# Reading a Nanobody's Grip on an Anti-anti-sigma Factor

Picture the patch of target that our binder covers: part helix, part strand, part loop. Greasy side chains lie beside several positively charged arginines, an acid sits at one edge, and small glycines and an alanine leave stretches of backbone within reach. What should a binder place against such a surface?

The target is an anti-anti-sigma factor from Geodermatophilus, and the binder is a nanobody, a single antibody domain that makes contact through three loops, CDR1, CDR2 and CDR3. Every structure and every binding outcome here is computed; none has been measured at the bench.

Target sequence: MTRSPVPPHPPGAVWLEPGNGGVVLHLRGEVDAATVARWEQDRPSTGTDGTAQGVVVAVDASAAAFLNSTGVALLVRETDAHRRAGGRPELRNPSRAVLQVLRLTGMAGLFDVVTD

Starting nanobody, our first template: EVQLQASGGGLVQAGGSLRLSCAASGRKTRLAFMAWFRQAPGKEREFVTAIDLLFDETSYTDSVKGRFTISRDNAKNTVYLEMNSLKPEDTAVYYCATTTNLNIIDTRAISAYDYWGQGTQVTVSS

Computed backbone of the complex, before any changes:
Amino acid sequence: MTRSPVPPHPPGAVWLEPGNGGVVLHLRGEVDAATVARWEQDRPSTGTDGTAQGVVVAVDASAAAFLNSTGVALLVRETDAHRRAGGRPELRNPSRAVLQVLRLTGMAGLFDVVTD
Amino acid sequence: EVQLQASGGGLVQAGGSLRLSCAASGRKTRLAFMAWFRQAPGKEREFVTAIDLLFDETSYTDSVKGRFTISRDNAKNTVYLEMNSLKPEDTAVYYCATTTNLNIIDTRAISAYDYWGQGTQVTVSS
């Protein structure tokens, strides 16, 4: 069975997984307006500062290739409850491209950037 | 609160080599960038090189490319500037600088750096 050529852009995804002290927001591929819109459609529209599964304490960006401004807004919004409670959300293993977008938008300082 | 100690300067003949060191200390040790600037007599301080401490990506001013190399040790608190094929126009006081600010866009600008070392004199004789 032959493999198809790799597409020009990886598919984007956002999801939550349980973590220590809250939940972890996971990113994959290109997190743009289309990716955010699909994630918004699959969630309750309660307008809460947290998720139904708990407070987002970290973002795992290890599989994210890119964020646009809509993706940045998602990250800031979803981690805001933790920040308001006096915490500092972790941003885990961001690519150079992801960190550059956060720097350009002035939002990188809202996270504790960690790498392993 | 970050303190920088620059060392390794001296007098060297044209074509020679020197290695500068910049050691960082202080309670806040998460640094975003470290850079070297230099100031020749009667001139403004100018960018030489920088390293992104998260991704180990380096940049150099054109006049030193291929001759100078910035690097850091595994402990991440000391950076080095290996200077080879030195020319009289490299004569200057060399300053290391750093910032904890992840929002920096232009890493070549003096205003990007919050903490500065005292400088170390490099003199290249012809």
């Amino acid at each position: 069975m032959t493999r198809s050529p790799v597409p020009p852009h990886p598919p984007g995804a956002v999801w939550l997984e349980p973590g220590n002290g809250g939940v972890v927001l996971h990113l994959r591929g290109e997190v743009d307006a289309a990716t955010v819109a699909r994630w918004e459609q699959d969630r309750p529209s309660t307008g809460t500062d947290g998720t139904a599964q708990g407070v987002v304490v970290a973002v795992d960006a290890s599989a994210a290739a890119f964020l646009n401004s809509t993706g940045v807004a998602l990250l800031v919004r979803e981690t805001d409850a933790h920040r308001r409670a006096g915490g500092r959300p972790e941003l885990r293993n961001p690519s150079r491209a992801v960190l550059q977008v956060l720097r350009l938008t002035g939002m990188a300082g809202l996270f504790d950037v960690v790498t392993d | 609160e970050v303190q920088l100690q620059a060392s390794g300067g001296g007098l060297v003949q044209a074509g020679g080599s020197l290695r500068l060191s910049c050691a960082a200390s202080g309670r806040k040790t998460r640094l975003a960038f470290m850079a070297w600037f230099r100031q020749a007599p009667g001139k403004e301080r100018e960018f030489v090189t920088a390293i992104d401490l998260l991704f180990d990506e380096t940049s150099y001013t054109d006049s030193v490319k291929g001759r100078f190399t910035i690097s850091r040790d595994n402990a991440k608190n000391t950076v080095y500037l290996e200077m080879n094929s030195l020319k009289p126009e490299d004569t200057a006081v060399y300053y290391c600088a750093t910032t904890t600010n992840l929002n920096i866009i232009d890493t070549r600008a003096i205003s990007a750096y919050d903490y500065w070392g005292q400088g170390t004199q490099v003199t290249v004789s012809s």

Binder residues are numbered straight along the chain, not by an antibody scheme. On the target, the helices supply Arg96, Leu99, Arg103, Leu104 and Ala108, the strands supply Asp112 and Val113, and the loops supply Pro94, Ser95 and Gly106. In each round, commit to a guess before reading on.

## Leu54Ile/Glu57Asp

Both swaps fall in CDR2. One reshapes a greasy side chain; the other shortens an acid but keeps its charge. The model gives no dependable placement for the starting binder, so we can't say what Leu54 and Glu57 touch. Stronger binder, weaker binder, or no change?

Result: stronger binder, by prediction. The pair becomes the template. Ile54 now rests against the target's Leu99 and Val113, and Asp57 forms a salt bridge with its Arg96. Greasy against greasy and acid against base probably both suit this patch, though the round can't divide the credit.

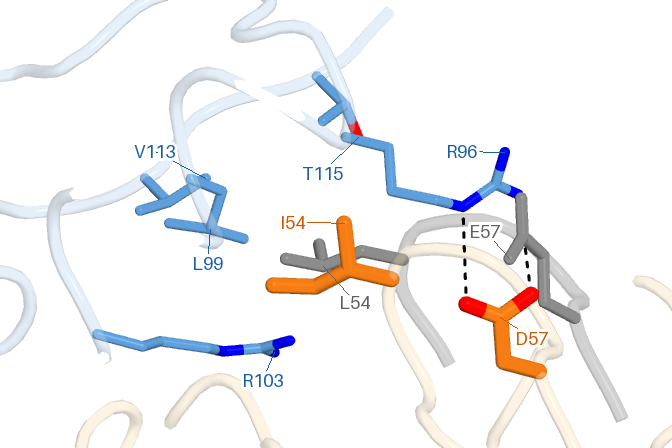
Close-up of Leu54Ile/Glu57Asp, with the old side chains in gray, the new ones in orange and target residues, including Arg96, Leu99 and Val113, in blue. The close-ups each come from a single predicted structure, whose polar contacts are dashed; some don't hold up in repeat predictions, and the text doesn't count them.

## Arg30Leu/Asp57Ser

In the template, CDR1's Arg30 only grazes the target's Val113 and Thr115, while CDR2's Asp57 holds its salt bridge with Arg96. Both charges now go. I'm tempted to drop this double swap from the panel. Would we miss a better binder?

Result: no, drop it; predicted binding declines, and the template stands. The variant has no reliable pose, so its new contacts are unknown. Serine carries no charge to offer Arg96, which may be part of the loss, but Arg30Leu came along too.

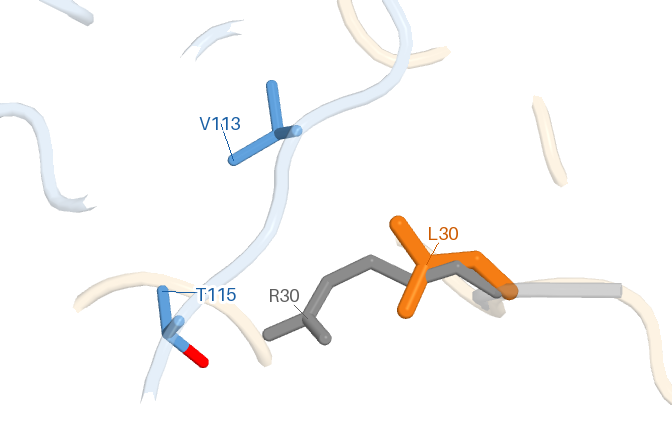
Close-up of Arg30Leu laid onto the earlier pose, near target residues Val113 and Thr115.

## Phe55Leu

Phe55, in CDR2, lies against the target's Ser95, Arg96 and Leu99. What does trading its aromatic ring for a smaller greasy side chain do to binding?

Result: nothing notable; predicted binding holds steady, and the template keeps Phe55. Leu55 still covers Arg96 and Leu99 but no longer reaches Ser95. The ring is probably not essential here, since a smaller greasy group keeps most of the contact.

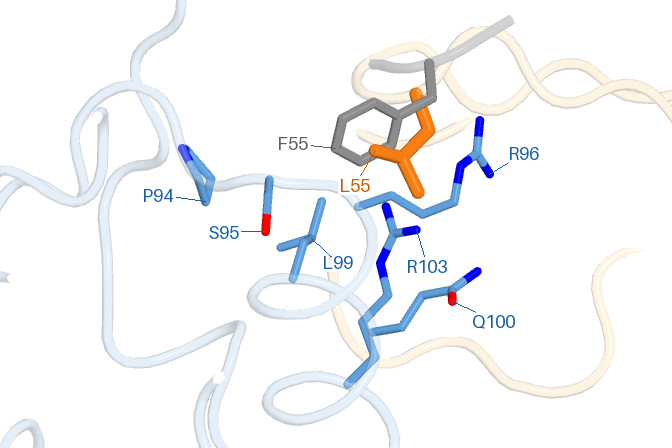
Close-up of Phe55Leu, with target residues Ser95, Arg96 and Leu99 among those drawn.

## Phe55Leu/Leu102Asp

The same swap returns with a partner. Leu102, in CDR3, nestles against the target's Ala108 and Val113, and its backbone hydrogen-bonds to Arg103. Phe55 touches what it did a moment ago. Does the pair reduce the binder's affinity for the target?

Result: yes, predicted affinity falls sharply, and the template is unchanged. No trustworthy pose remains to show new contacts. Because Phe55Leu alone changed little, suspicion falls on Leu102Asp: a charged side chain is likely a poor neighbor for Ala108 and Val113.

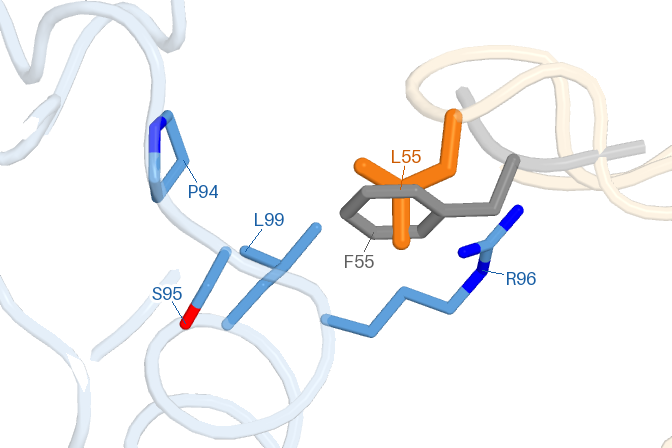
Close-up of Phe55Leu in the double variant, near target residues Ser95, Arg96 and Leu99.

## Phe55His

Back to Phe55 and its contacts with Ser95, Arg96 and Leu99. Histidine keeps a ring but makes it polar. Does this make the binder stickier to the target?

Result: yes, stickier, in the model's estimate, and His55 joins the template. Its side chain hydrogen-bonds to the backbone of the target's Pro94 while still lying against Arg96 and Leu99. Elsewhere, the binder's Arg30 now forms a salt bridge with Asp112. A ring that can also hydrogen-bond plausibly gets more from this spot than a purely greasy one.

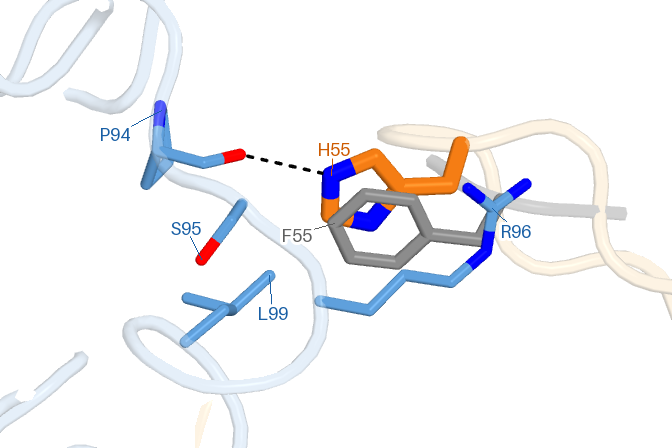
Close-up of Phe55His, with target residues Pro94, Arg96 and Leu99 among those drawn.

## Leu102Tyr/Ile104Phe

Two CDR3 residues gain aromatic rings. Leu102 sits against Ala108 and Val113, with its backbone bonded to Arg103; Ile104 makes only slight contact with Arg103. Which bin: stronger, weaker, or no change?

Result: weaker binder, and by a wide predicted margin. The template stays put. The variant's pose is too uncertain to read. Both new side chains are bulkier, so crowding is a fair guess, but we can't tell which swap matters more.

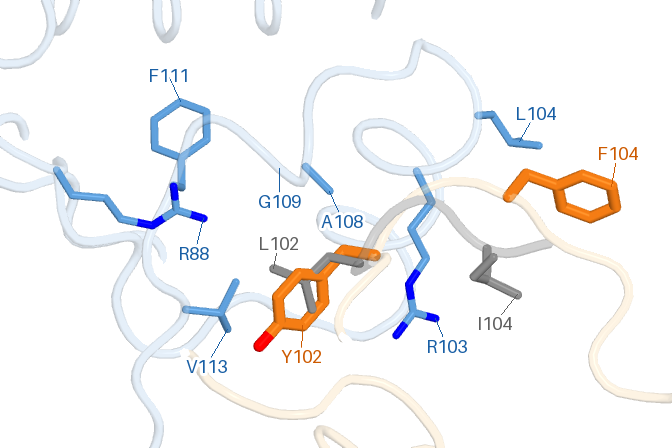
Close-up of Leu102Tyr/Ile104Phe, with target residues Arg103, Ala108 and Val113 among those drawn.

## Leu102Asp/Ile105Asp

Now two acids enter CDR3. Leu102 has the contacts just described, and Ile105 lies against the target's Arg103 and Leu104. With arginine so close, might acids help? If we drop this pair, do we lose a better binder?

Result: no, drop it; predicted binding collapses, and the template carries on. No new contacts can be read with confidence. Acids probably fit badly where greasy side chains had been covering greasy neighbors, even with Arg103 nearby. Ile105Asp's own share stays unknown.

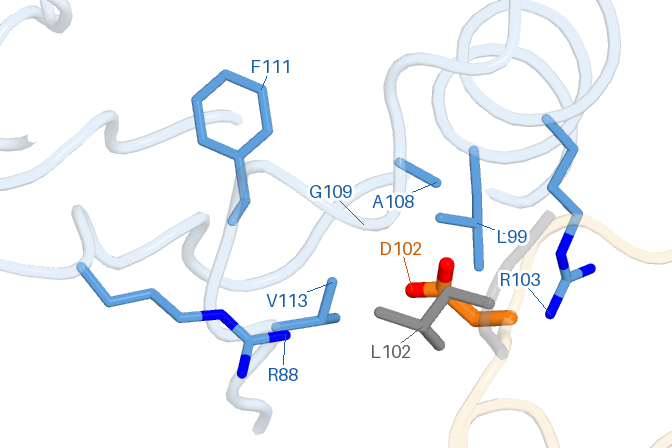
Close-up of Leu102Asp laid onto the earlier pose, near target residues Arg103, Ala108 and Val113.

## His55Asp/Asp57Leu

Here the acid in CDR2 effectively moves from position 57 to position 55. His55 hydrogen-bonds to Pro94's backbone and touches Arg96 and Leu99; Asp57 rests on Arg96 and forms a salt bridge with it. What does the exchange do to binding?

Result: it weakens predicted binding severely, so the template keeps both residues. The model settles on no clear pose. Leucine can't replace Asp57's charge opposite Arg96, a likely cost, but the effect of His55Asp can't be separated from it.

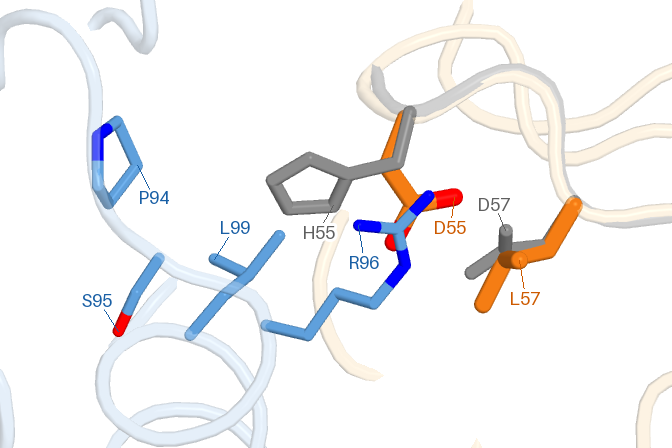
Close-up of His55Asp/Asp57Leu laid onto the earlier pose, near target residues Pro94, Arg96 and Leu99.

## Asn103Lys

Asn103, in CDR3, uses its side chain to hydrogen-bond to the backbone of the target's Gly106 and Ala108, and it also lies against Gly106. Lysine is longer and positively charged. Does the swap reduce affinity?

Result: yes, predicted affinity drops steeply, and Asn103 stays in the template. Where the lysine would settle is unclear. It lacks asparagine's amide group, which probably matters for those backbone contacts.

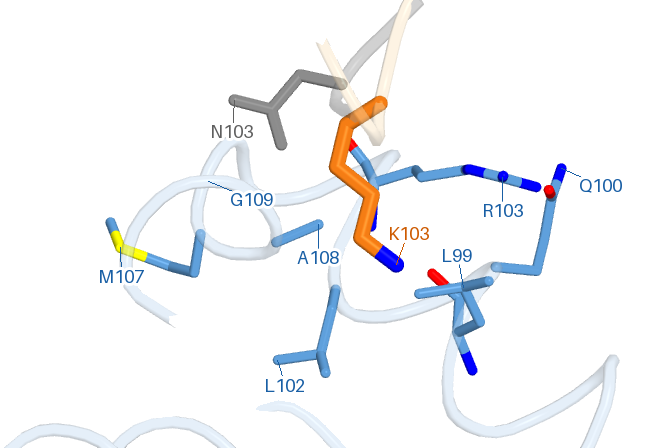
Close-up of Asn103Lys laid onto the earlier pose, near target residues Arg103, Ala108 and Gly109.

## Thr107Pro

Thr107, further along CDR3, has no steady contact with the target. Can a swap there make the binder stickier?

Result: yes, stickier, according to the prediction, and Pro107 enters the template. Yet proline makes no steady target contact either, so the contacts don't explain the gain. Proline restricts the backbone, and a better-held loop is one possibility.

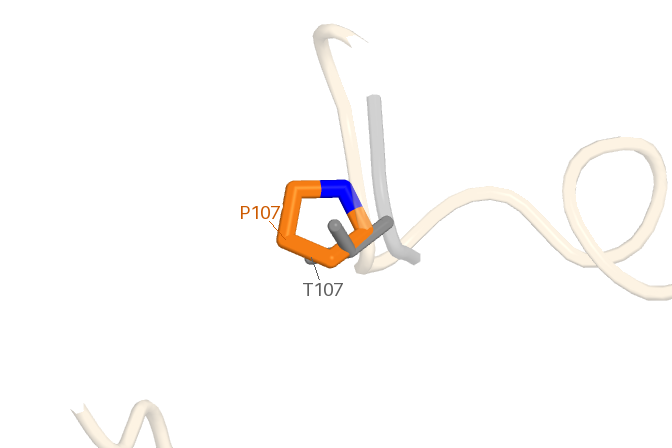
Close-up of Thr107Pro, where no target residue is close enough to be drawn.

## Ala109Pro

Ala109, two places along in CDR3, is also without a steady target contact. Sort this second proline: stronger, weaker, or no change?

Result: stronger binder, as modelled, and Pro109 is carried forward. The new residue still touches nothing steadily, but the backbone of the binder's Ile104 now hydrogen-bonds to the target's Arg103. A stiffer loop might favor that contact, though this is only an inference.

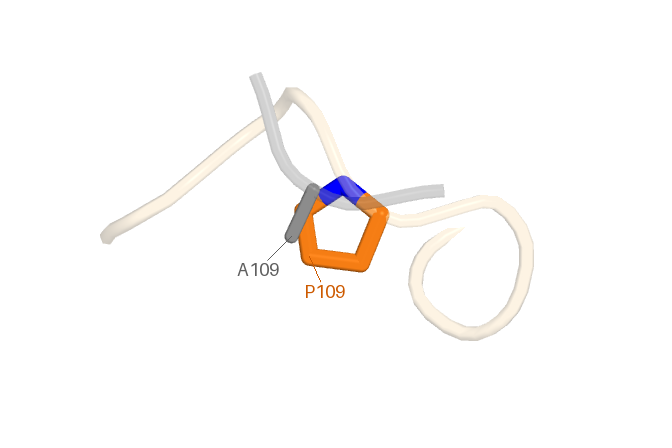
Close-up of Ala109Pro, where no target residue is close enough to be drawn.

## Phe33Ile/Asp57Asn

CDR1's Phe33 lies against the target's Arg103, and CDR2's Asp57 keeps its contact and salt bridge with Arg96. The swaps remove a ring and a charge. Is the pair worth a place in the panel?

Result: no, drop it; binding is predicted to fall heavily, and the template holds. The new contacts can't be trusted. Asparagine is close to aspartate in size but uncharged, so losing the charge opposite Arg96 may hurt. Phe33Ile could share the blame.

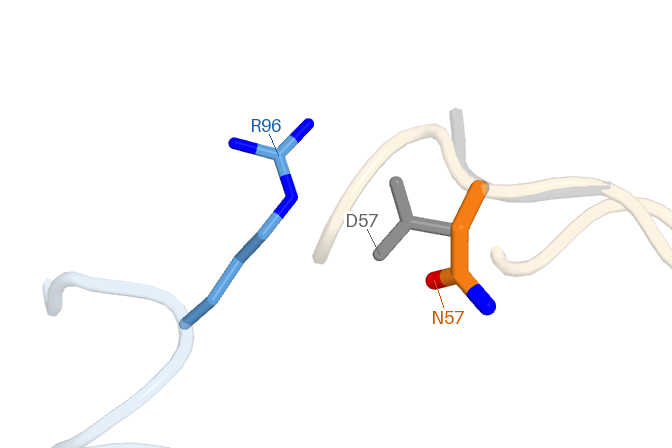
Close-up of Asp57Asn laid onto the earlier pose, beside target residue Arg96.

## Asp52Tyr/Leu102Val

CDR2's Asp52 forms a salt bridge with the target's Arg103. CDR3's Leu102 bonds to that same arginine through its backbone and lies against Ala108, Gly109 and Val113. What happens to binding when both change?

Result: it weakens greatly, the model predicts, and the template remains. No firm pose shows what replaces the old contacts. Tyrosine brings no negative charge for Arg103, a plausible loss, while valine is greasy but smaller than leucine. The two effects can't be pulled apart.

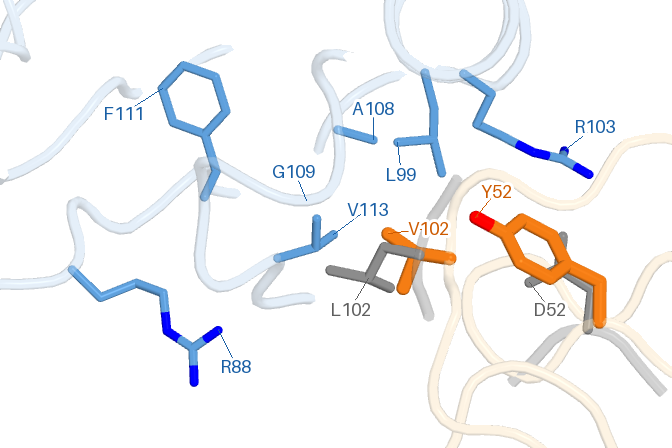
Close-up of Asp52Tyr/Leu102Val, with target residues Arg103, Ala108 and Val113 among those drawn.

## Arg30Phe

Arg30 is no longer the bystander it was early on. It forms a salt bridge with the target's Asp112, its side chain hydrogen-bonds to Val113's backbone, and it lies along Val114. Does phenylalanine reduce affinity?

Result: yes, by a large predicted amount, so the template keeps Arg30. The variant's contacts can't be placed. Phenylalanine has no positive charge to pair with Asp112, the likeliest reason for the loss.

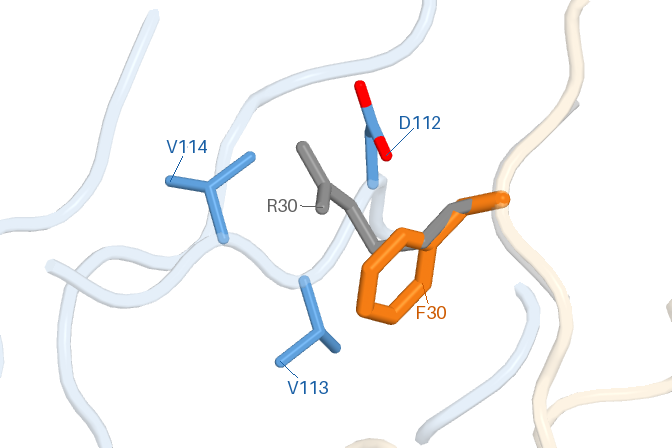
Close-up of Arg30Phe laid onto the earlier pose, near target residues Asp112, Val113 and Val114.

## Ile54Leu/Asp57Gly

Ile54 covers Leu99 and Val113; Asp57 touches Arg96 and forms its salt bridge. Leucine keeps the grease, while glycine removes the side chain altogether. Stickier or not?

Result: no, less sticky, by prediction, and the template is kept. This time the pose is readable. Leu54 covers the same two residues, but Gly57 has no steady contact. The binder's Arg30 leaves Asp112 and Val114 for Gly109's backbone and Arg88, a like charge, and His55 loses its backbone hydrogen bond to Arg96. The missing acid at 57 is the likelier culprit, though the swaps came together.

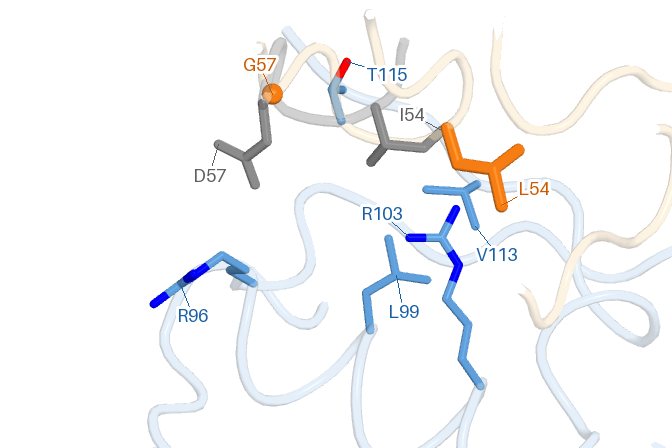
Close-up of Ile54Leu/Asp57Gly, with target residues Arg96, Leu99 and Val113 among those drawn.

## Asn103Thr

Asn103's side chain now hydrogen-bonds to the backbone of Gly106, Ala108 and Gly109, and it still lies against Gly106. Threonine is polar too, and a little smaller. Stronger, weaker, or no change?

Result: weaker binder, with a large predicted drop, and the template stands. No dependable pose emerges. Threonine, like lysine, lacks the amide group, which fits both losses at this position.

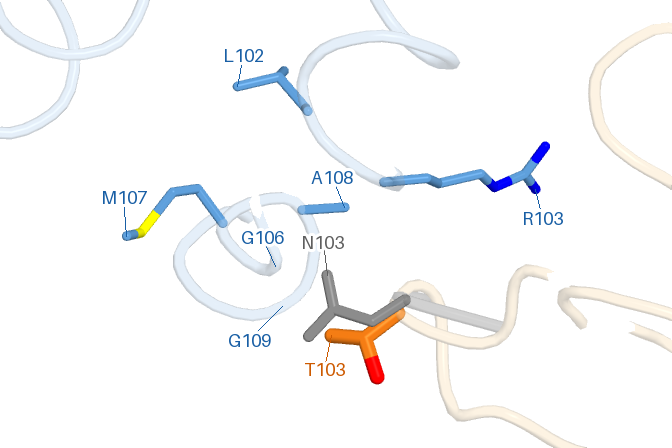
Close-up of Asn103Thr, with target residues Gly106, Ala108 and Gly109 among those drawn.

## The design that stands

The best design overall is the template left by Ala109Pro. It carries Leu54Ile, Phe55His, Glu57Asp, Thr107Pro and Ala109Pro, and is predicted to bind far better than the start.

Best design: EVQLQASGGGLVQAGGSLRLSCAASGRKTRLAFMAWFRQAPGKEREFVTAIDLIHDDTSYTDSVKGRFTISRDNAKNTVYLEMNSLKPEDTAVYYCATTTNLNIIDPRPISAYDYWGQGTQVTVSS

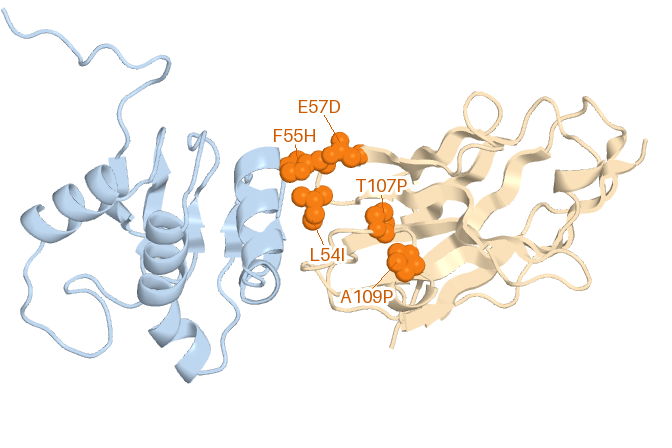
The whole complex, with the target in pale blue, the binder in pale orange and the side chains that differ from the start as orange spheres.

## What this target wants from a binder

The predictions favor charges matched to the surface. Keep an arginine at 30 for the target's Asp112, and an aspartate at 57 for Arg96. Every uncharged replacement at 57 came with a loss, though always beside another swap. Asp52 faces Arg103 and looks worth keeping, on thinner evidence.

They also favor a greasy side chain at 54, over Leu99 and Val113, and leucine at 102, beside Ala108 and Val113. Avoid an acid at 102; tyrosine and valine there also look risky, but were tried only in company. Phe33 and Ile105 are best left alone for now, since their own effects were never isolated.

At 55, a ring that can hydrogen-bond is predicted to beat a purely greasy side chain. At 103, asparagine appears hard to replace: lysine and threonine each fail alone. Finally, prolines at 107 and 109 are favored without touching the target, a reminder that contacts don't explain everything.